# Nanobody design against a SiaC family protein

The target was a bacterial SiaC family regulatory phosphoprotein domain-containing protein.

Target sequence: MQIINLEGTEDTPKIILDKNNGIFEVSGRSLPEDSAEFYQPVLDWLEAYKEEANSSTDFVFKLEYFNTASSKLILDLLSQLEEIEGVTVHWYYHEDDEDMQEAGEEFSELVEVPFEFKTY

Starting nanobody, numbered sequentially along the chain: QWQLVESGGGLVQAGGSLRLSCTASGFTRGPFYMGWYRQTAGNEREWVAFIVLRLFPEYADSVKGRFTISRDNAKNTVYLQMNSLKPEDTAVYYCATEQSSGGDDLSWGQGTPVTVSS

Computed backbone of the complex, before any changes:
């Protein structure tokens, strides 16, 4: 599979999807002008990954902020991960960010994927 | 199939308050999006408020500061607290929900009428 490696910007997250090295990360700030267009390549990548997934997958969300439109696409990502055996979602939040902690907890109630919560 | 049951509508004097509720059932996962729309006779439905998760409420300009949306995920229920009601708020209020982000189809309740008298 090809590697996705997108540098983050002030308004778009960093994204690394690297099957062979076992790196799966979405981090930074998510306020893309068109969230569906921004996330479509990531969703397409995950659809292909399902067919040849690693035996275990540690998927990292390390978001400082995301807007309402991005939350819909994050749920789409999580719904795809739900179909893959051996996935654990690592949801990071800043120690003083109660809203990000609560967002992760709510997402974990909407999908059947194990979440591990960590501060940074 | 999804069912949405609204309640809390009625007749109220201008300046008064009402609290609408809407409970969603018949789905395998909780709803992601819950919202309220309203419709007056002869007009298209107008968006009022929605909430994604418990953290991302959004409001139409005409109701900001007067209406508050909230949800109780354990009960799959959304609430619309309507304060400082005006005759212009008179409408049938509809609950709407979407479980999946893969489709744009909203599921709708039957509506609950609200009348604000001057």
């Amino acid at each position: 599979m090809q590697i996705i490696n997108l540098e983050g910007t002030e308004d778009t997250p960093k994204i690394i999807l690297d099957k062979n090295n076992g790196i799966f990360e979405v981090s930074g700030r998510s306020l893309p002008e068109d969230s569906a267009e921004f996330y479509q390549p990531v969703l397409d990548w995950l659809e292909a990954y399902k067919e040849e997934a690693n035996s275990s997958t540690d998927f990292v969300f390390k978001l400082e902020y995301f807007n309402t439109a991005s939350s819909k696409l994050i749920l789409d990502l999580l719904s795809q991960l739900e179909e893959i055996e051996g996935v654990t979602v690592h949801w990071y939040y800043h120690e003083d960010d109660e809203d990000m902690q609560e967002a992760g907890e709510e997402f974990s109630e909407l999908v059947e994927v194990p979440f591990e919560f960590k501060t940074y | 199939q999804w069912q949405l049951v609204e309640s809390g509508g009625g007749l109220v004097q201008a300046g008064g308050s009402l609290r609408l509720s809407c409970t969603a059932s018949g789905f395998t996962r909780g709803p992601f999006y819950m919202g309220w729309y309203r419709q007056t006779a002869g007009n298209e439905r107008e968006w009022v408020a929605f909430i994604v998760l418990r953290l991302f409420p959004e409001y139409a300009d005409s109701v900001k500061g007067r209406f508050t949306i909230s949800r109780d995920n354990a009960k799959n229920t959304v609430y619309l607290q309507m304060n400082s009601l005006k005759p212009e708020d008179t409408a049938v209020y509809y609950c709407a929900t979407e479980q999946s982000s893969g489709g744009d189809d909203l599921s709708w309740g039957q509506g609950t009428p609200v009348t604000v008298s001057s």

All structures and outcomes described here were computed, and none was measured.

## Mutant 1

Changing L to F at position 55, in the binder's CDR2, weakened predicted binding. L55 had rested against target D99 and A103, whereas the mutant could not be placed reliably. The aromatic ring may have been too bulky for that stretch of helix.

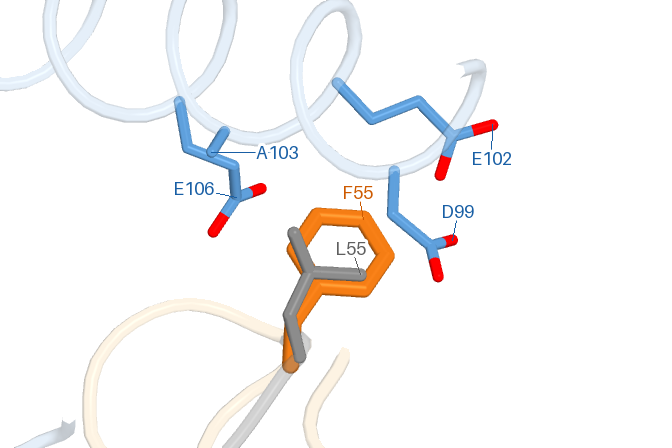
L to F at position 55, with the old side chain gray, the new one orange, and target D99, E102, A103 and E106 blue. Only one of the repeated predictions is pictured each time, with dashes for its possible hydrogen bonds; the description keeps to bonds found in a majority of the models.

## Mutant 2

R to K at position 29, R to E at 54 and L to D at 55 greatly reduced predicted binding. In CDR1, R29 had formed a salt bridge with target E82, as R54 in CDR2 had with target E102. No dependable complex emerged, plausibly because the new carboxylates faced an already acidic helix.

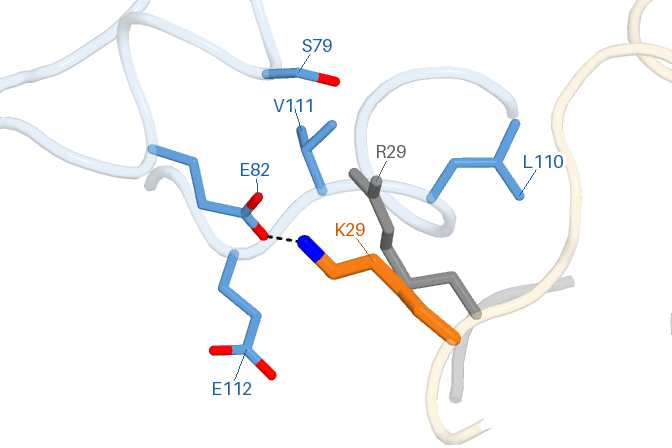
R to K at position 29, beside target E82, L110 and E112.

## Mutant 3

F to A at position 32, in CDR1, was predicted to impair binding. The ring had lain against target S71, K72, L75 and L110, and without it the binder's placement became uncertain. A methyl group probably could not cover this largely nonpolar patch.

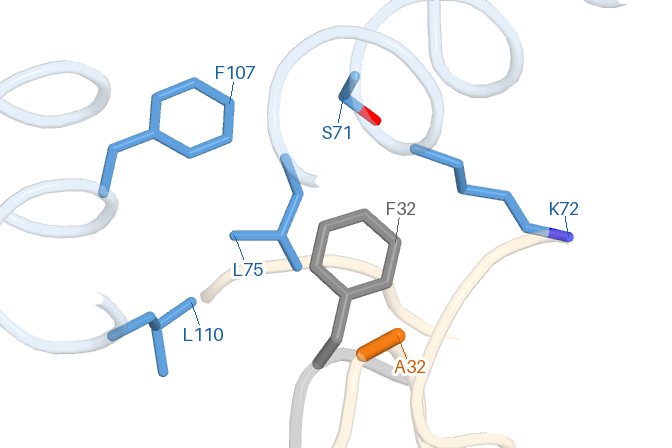
F to A at position 32, with target S71, K72, L75, F107 and L110.

## Mutant 4

With S to Y at position 100, in CDR3, predicted binding was stronger. Serine had made no consistent contact, but tyrosine reached target L75 and S79 and hydrogen-bonded to D76. Its length and hydroxyl appeared to suit this partly polar helix face. This became the best design so far.

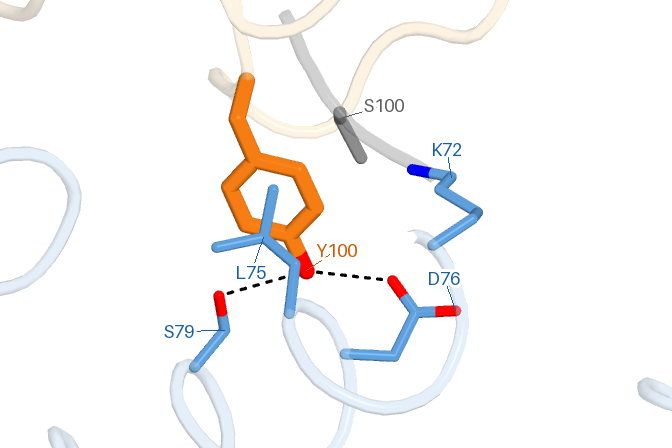
S to Y at position 100, facing target K72, L75, D76 and S79.

## Mutant 5

R to L at position 29, G to S at 30 and E to Y at 98 had a strongly negative predicted effect. R29 had paired with target E82 and E112 and hydrogen-bonded to the backbone of L110, a residue that binder G30 only grazed. E98, in CDR3, had paired with target K72. Losing these complementary charges may explain why no convincing complex was found.

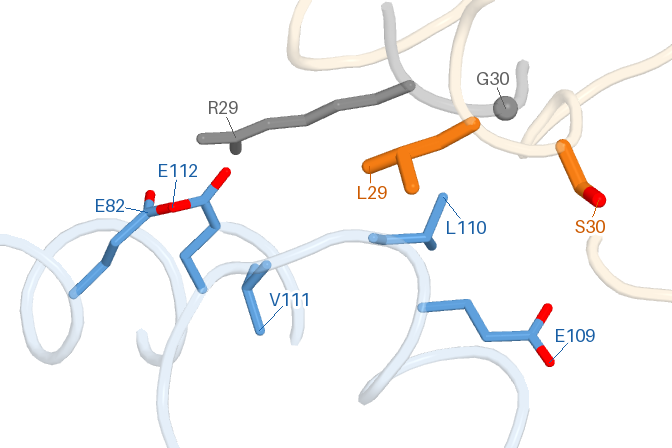
R to L at position 29 and G to S at 30, near target E82, L110 and E112.

## Mutant 6

Y to W at position 100 reduced predicted binding. Tryptophan still lay against target L75 and S79, but its hydrogen bond went to S79 instead of D76. The tyrosine hydroxyl's bond to a carboxylate may have been worth more than a larger ring.

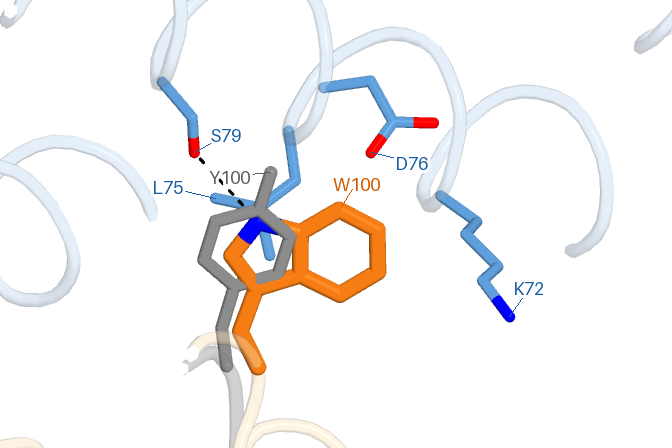
Y to W at position 100, with target L75, D76 and S79.

## Mutant 7

Together, F to Y at position 32, L to G at 55 and Y to N at 100 were predicted to be damaging. Both original rings had touched target L75, and binder L55 had met target D99 and A103. The mutant had no reliable placement, perhaps because shorter side chains gave up packing or the added hydroxyl fitted poorly.

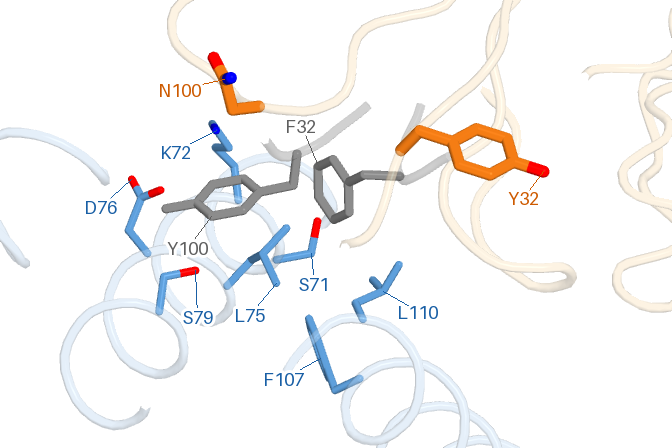
F to Y at position 32 and Y to N at 100, overlaid on the earlier pose near target K72, L75 and D76.

## Mutant 8

Predicted binding was much weaker after F to I at position 50, R to Y at 54 and E to D at 58, all in CDR2. F50 had brushed target T68, E58 had hydrogen-bonded to it, and R54 had paired with target E102. The modelled complex was uncertain, but tyrosine lacked the charge for that pairing, and aspartate may have fallen short of T68.

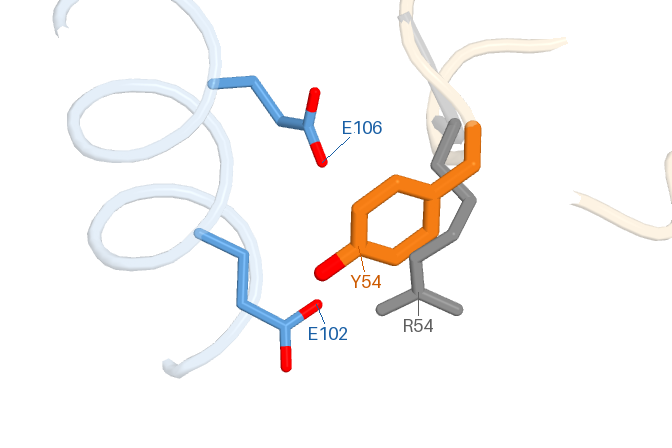
R to Y at position 54, beside target E102 and E106.

## Mutant 9

G to R at position 30 and P to N at 31, in CDR1, improved predicted binding. Both old residues had only skimmed target L110. R30 lay against target E109 and formed a salt bridge with it, while N31 found no steady partner. Either the charge pair or release of the proline's backbone constraint could have helped. Both changes were carried forward.

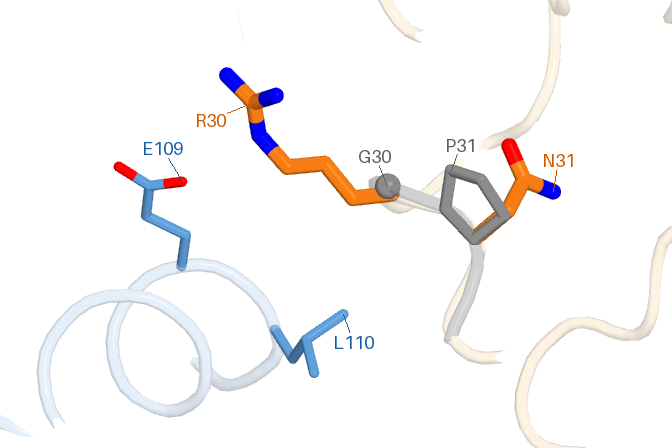
G to R at position 30 and P to N at 31, with target E109 and L110.

## Mutant 10

The predicted effect of P to L at position 57, in CDR2, was negative. Neither residue consistently touched the target, and contacts gained elsewhere, including a salt bridge from binder R54 to target E106, did not explain the result. Proline may have supported the loop's shape.

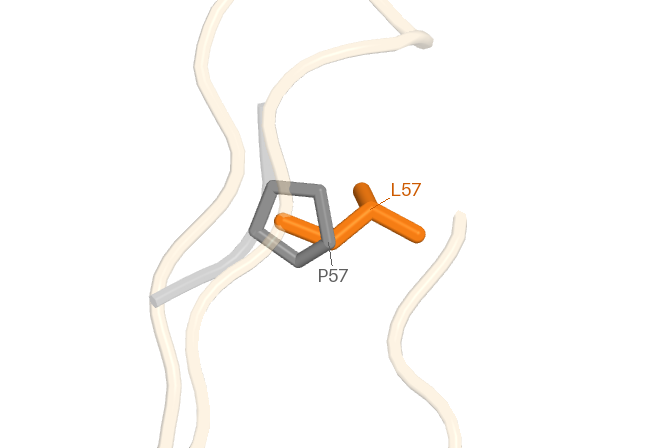
P to L at position 57, with no target residue near enough to draw.

## Mutant 11

L to F at position 53, F to Y at 56 and Y to F at 100 were predicted to impair binding severely. In CDR2, L53 had contacted target E106 and F107, and F56 had covered target F66, N67 and T68. Y100 had hydrogen-bonded to target D76 and S79, which a phenylalanine side chain could not do. Without a trustworthy model, crowding in CDR2 and the missing hydroxyl both remained possible causes.

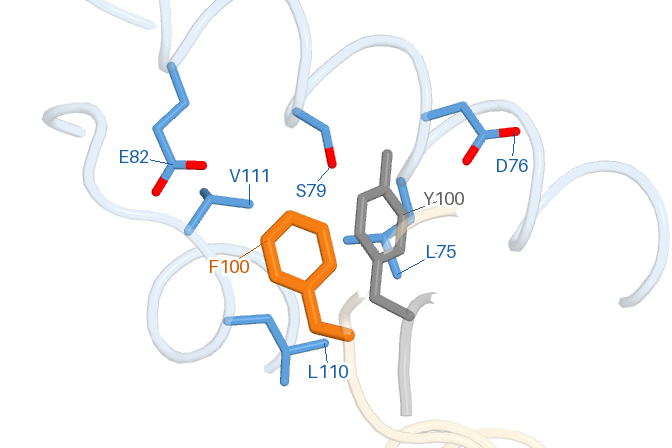
Y to F at position 100, near target L75, D76 and S79.

## Mutant 12

R to G at position 30, N to L at 31 and F to L at 56 were predicted to be advantageous. G30 replaced the salt bridge to target E109 with a hydrogen bond between their backbones, and L31 lightly touched target L110. L56 kept contact with target F66 and T68 but not N67.

Nearby, binder L53 reached target F66 and binder E58 settled against target T68, while R54 and L55 lost packing against target E106 and A103, respectively. The smaller leucine may have let CDR2 resettle, although no single change could be credited. This became the best design so far.

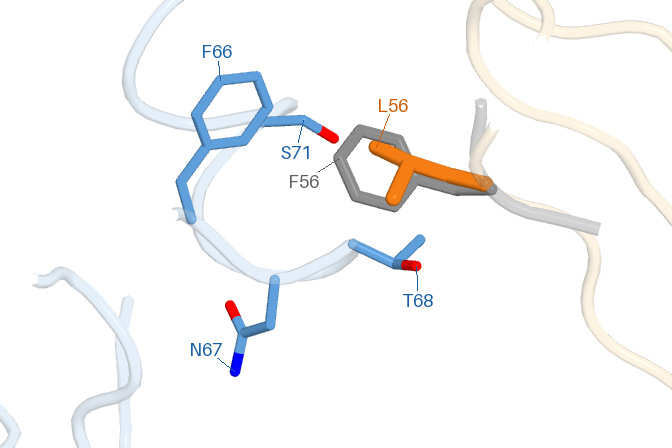
F to L at position 56, with target F66, N67, T68 and S71.

## Mutant 13

After L to N at position 31, L to F at 56 and P to L at 57, predicted binding was far weaker. N31 still grazed target L110, F56 regained target N67, and L57 had no steady contact. Despite some gains elsewhere, binder E58 lost its hold on target T68, and binder L53 left target F66. As in mutant 10, removing the proline may have unsettled CDR2.

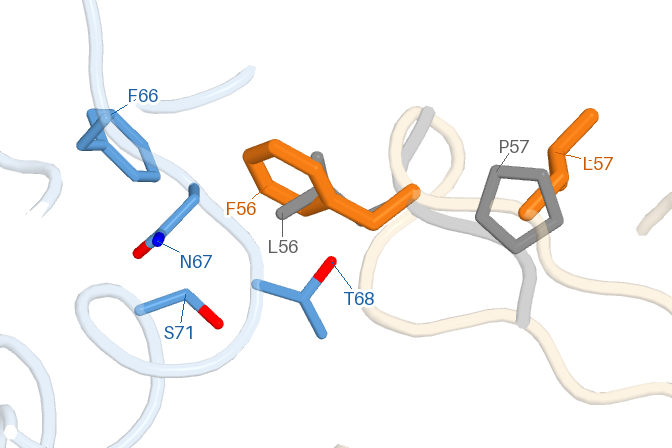
L to F at position 56 and P to L at 57, beside target F66, N67 and T68.

## Mutant 14

G to R at position 30, Y to S at 33 and P to L at 57 sharply reduced predicted binding. R30 traded the backbone bond to target E109 for a salt bridge, and the hydrogen bond from binder Y100 moved from target D76 to E82. Positions 33 and 57 had no steady target contact before or after, so any harm there was probably indirect.

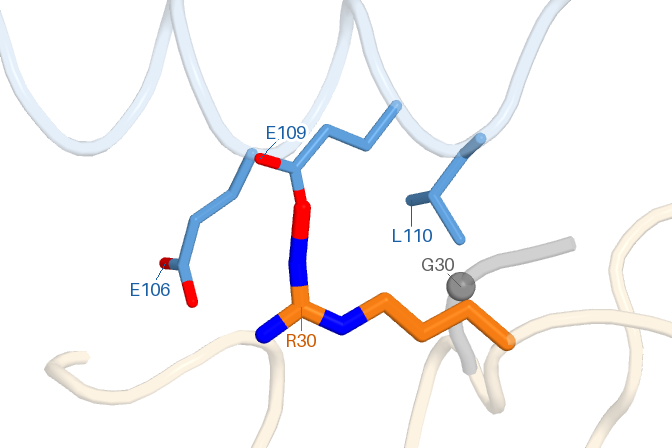
G to R at position 30, near target E106, E109 and L110.

## Mutant 15

L to F at position 56, on its own, left predicted binding essentially unchanged. The ring added contact with target N67, while binder E58 lost its packing and hydrogen bond with target T68. This suggested that the drop in mutant 13 had depended on its other changes. L56 was retained.

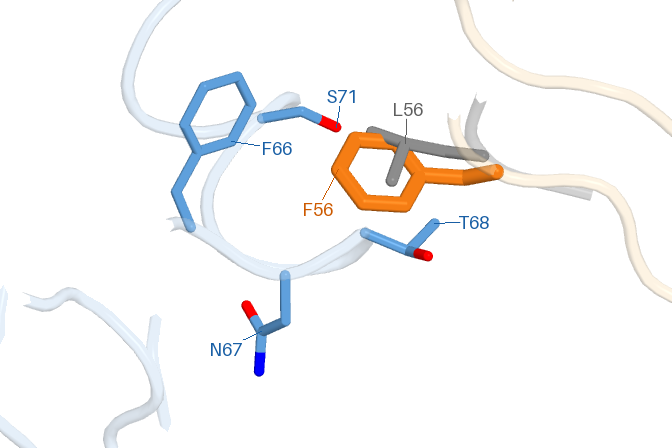
L to F at position 56, facing target F66, N67, T68 and S71.

## Mutant 16

R to Y at position 29, R to N at 54 and Y to D at 100 were predicted to be highly damaging. The arginines had formed salt bridges with target E82, E112 and E102, and Y100 had hydrogen-bonded to target D76. No credible placement remained, consistent with removing positive charge and adding negative charge opposite an acidic surface.

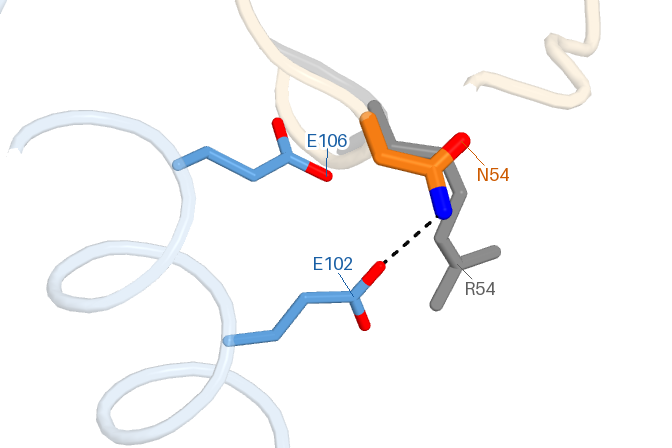
R to N at position 54, with target E102 and E106.

## Mutant 17

For G to E at position 30, L to M at 31 and V to N at 52, the predicted effect was strongly negative. G30 had bonded to the backbone of target E109, L31 had brushed target L110, and V52, in CDR2, had rested on target T68. The new arrangement was unclear, but repulsion from E109 and lost nonpolar packing were plausible causes.

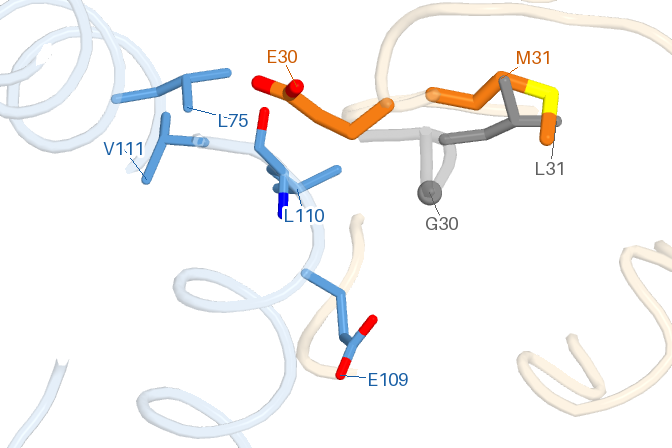
G to E at position 30 and L to M at 31, overlaid on the earlier pose near target E109 and L110.

## Mutant 18

Made alone, G to R at position 30 weakened predicted binding. Arginine formed a salt bridge with target E109 and touched L110, but the backbone hydrogen bond disappeared, and binder L53 and L56 both left target F66. The gain in mutant 9 may therefore have come from replacing P31, or arginine's value may have depended on its neighbours.

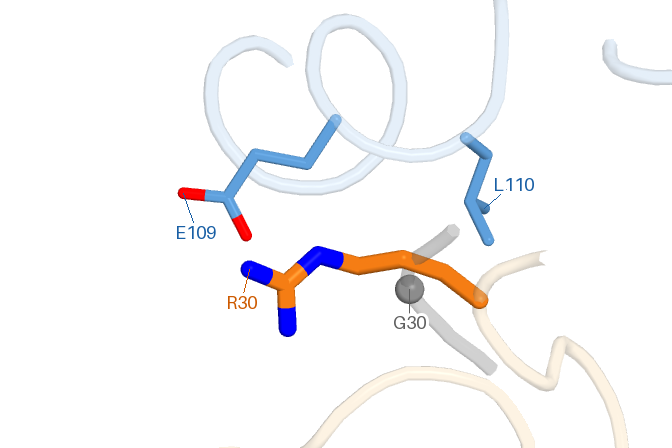
G to R at position 30, beside target E109 and L110.

## Final design

Mutant 12 was the best overall, with P to L at position 31, F to L at 56 and S to Y at 100 relative to the start. Its predicted binding was much stronger than the starting design's, and its interface was modelled with moderate confidence.

Final sequence: QWQLVESGGGLVQAGGSLRLSCTASGFTRGLFYMGWYRQTAGNEREWVAFIVLRLLPEYADSVKGRFTISRDNAKNTVYLQMNSLKPEDTAVYYCATEQYSGGDDLSWGQGTPVTVSS

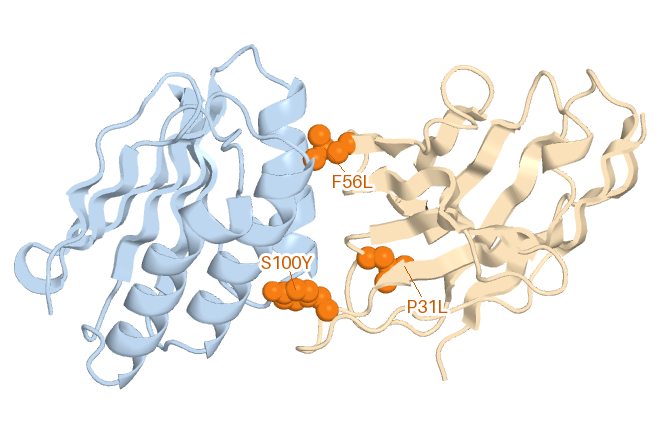
The final complex, with the target pale blue, the binder pale orange and side chains differing from the start as orange spheres.

## What the target wants from a binder

The predictions favored a binder with phenylalanine at 32 and tyrosine at 100 around target L75, the tyrosine also hydrogen-bonding to target D76. Arginines at 29 and 54 complemented the target's glutamates, although they were only tested in combined changes. In CDR2, nonpolar F50, V52, L53 and either leucine or phenylalanine at 56 covered the area around target F66 and T68. Glycine at 30, next to L31, and proline at 57 were preferred, possibly for loop shape.

The predictions argued against shrinking F32, enlarging L55 or Y100, and replacing P57 with leucine. They also disfavored combinations that removed the interface arginines or put new carboxylates opposite this acidic surface.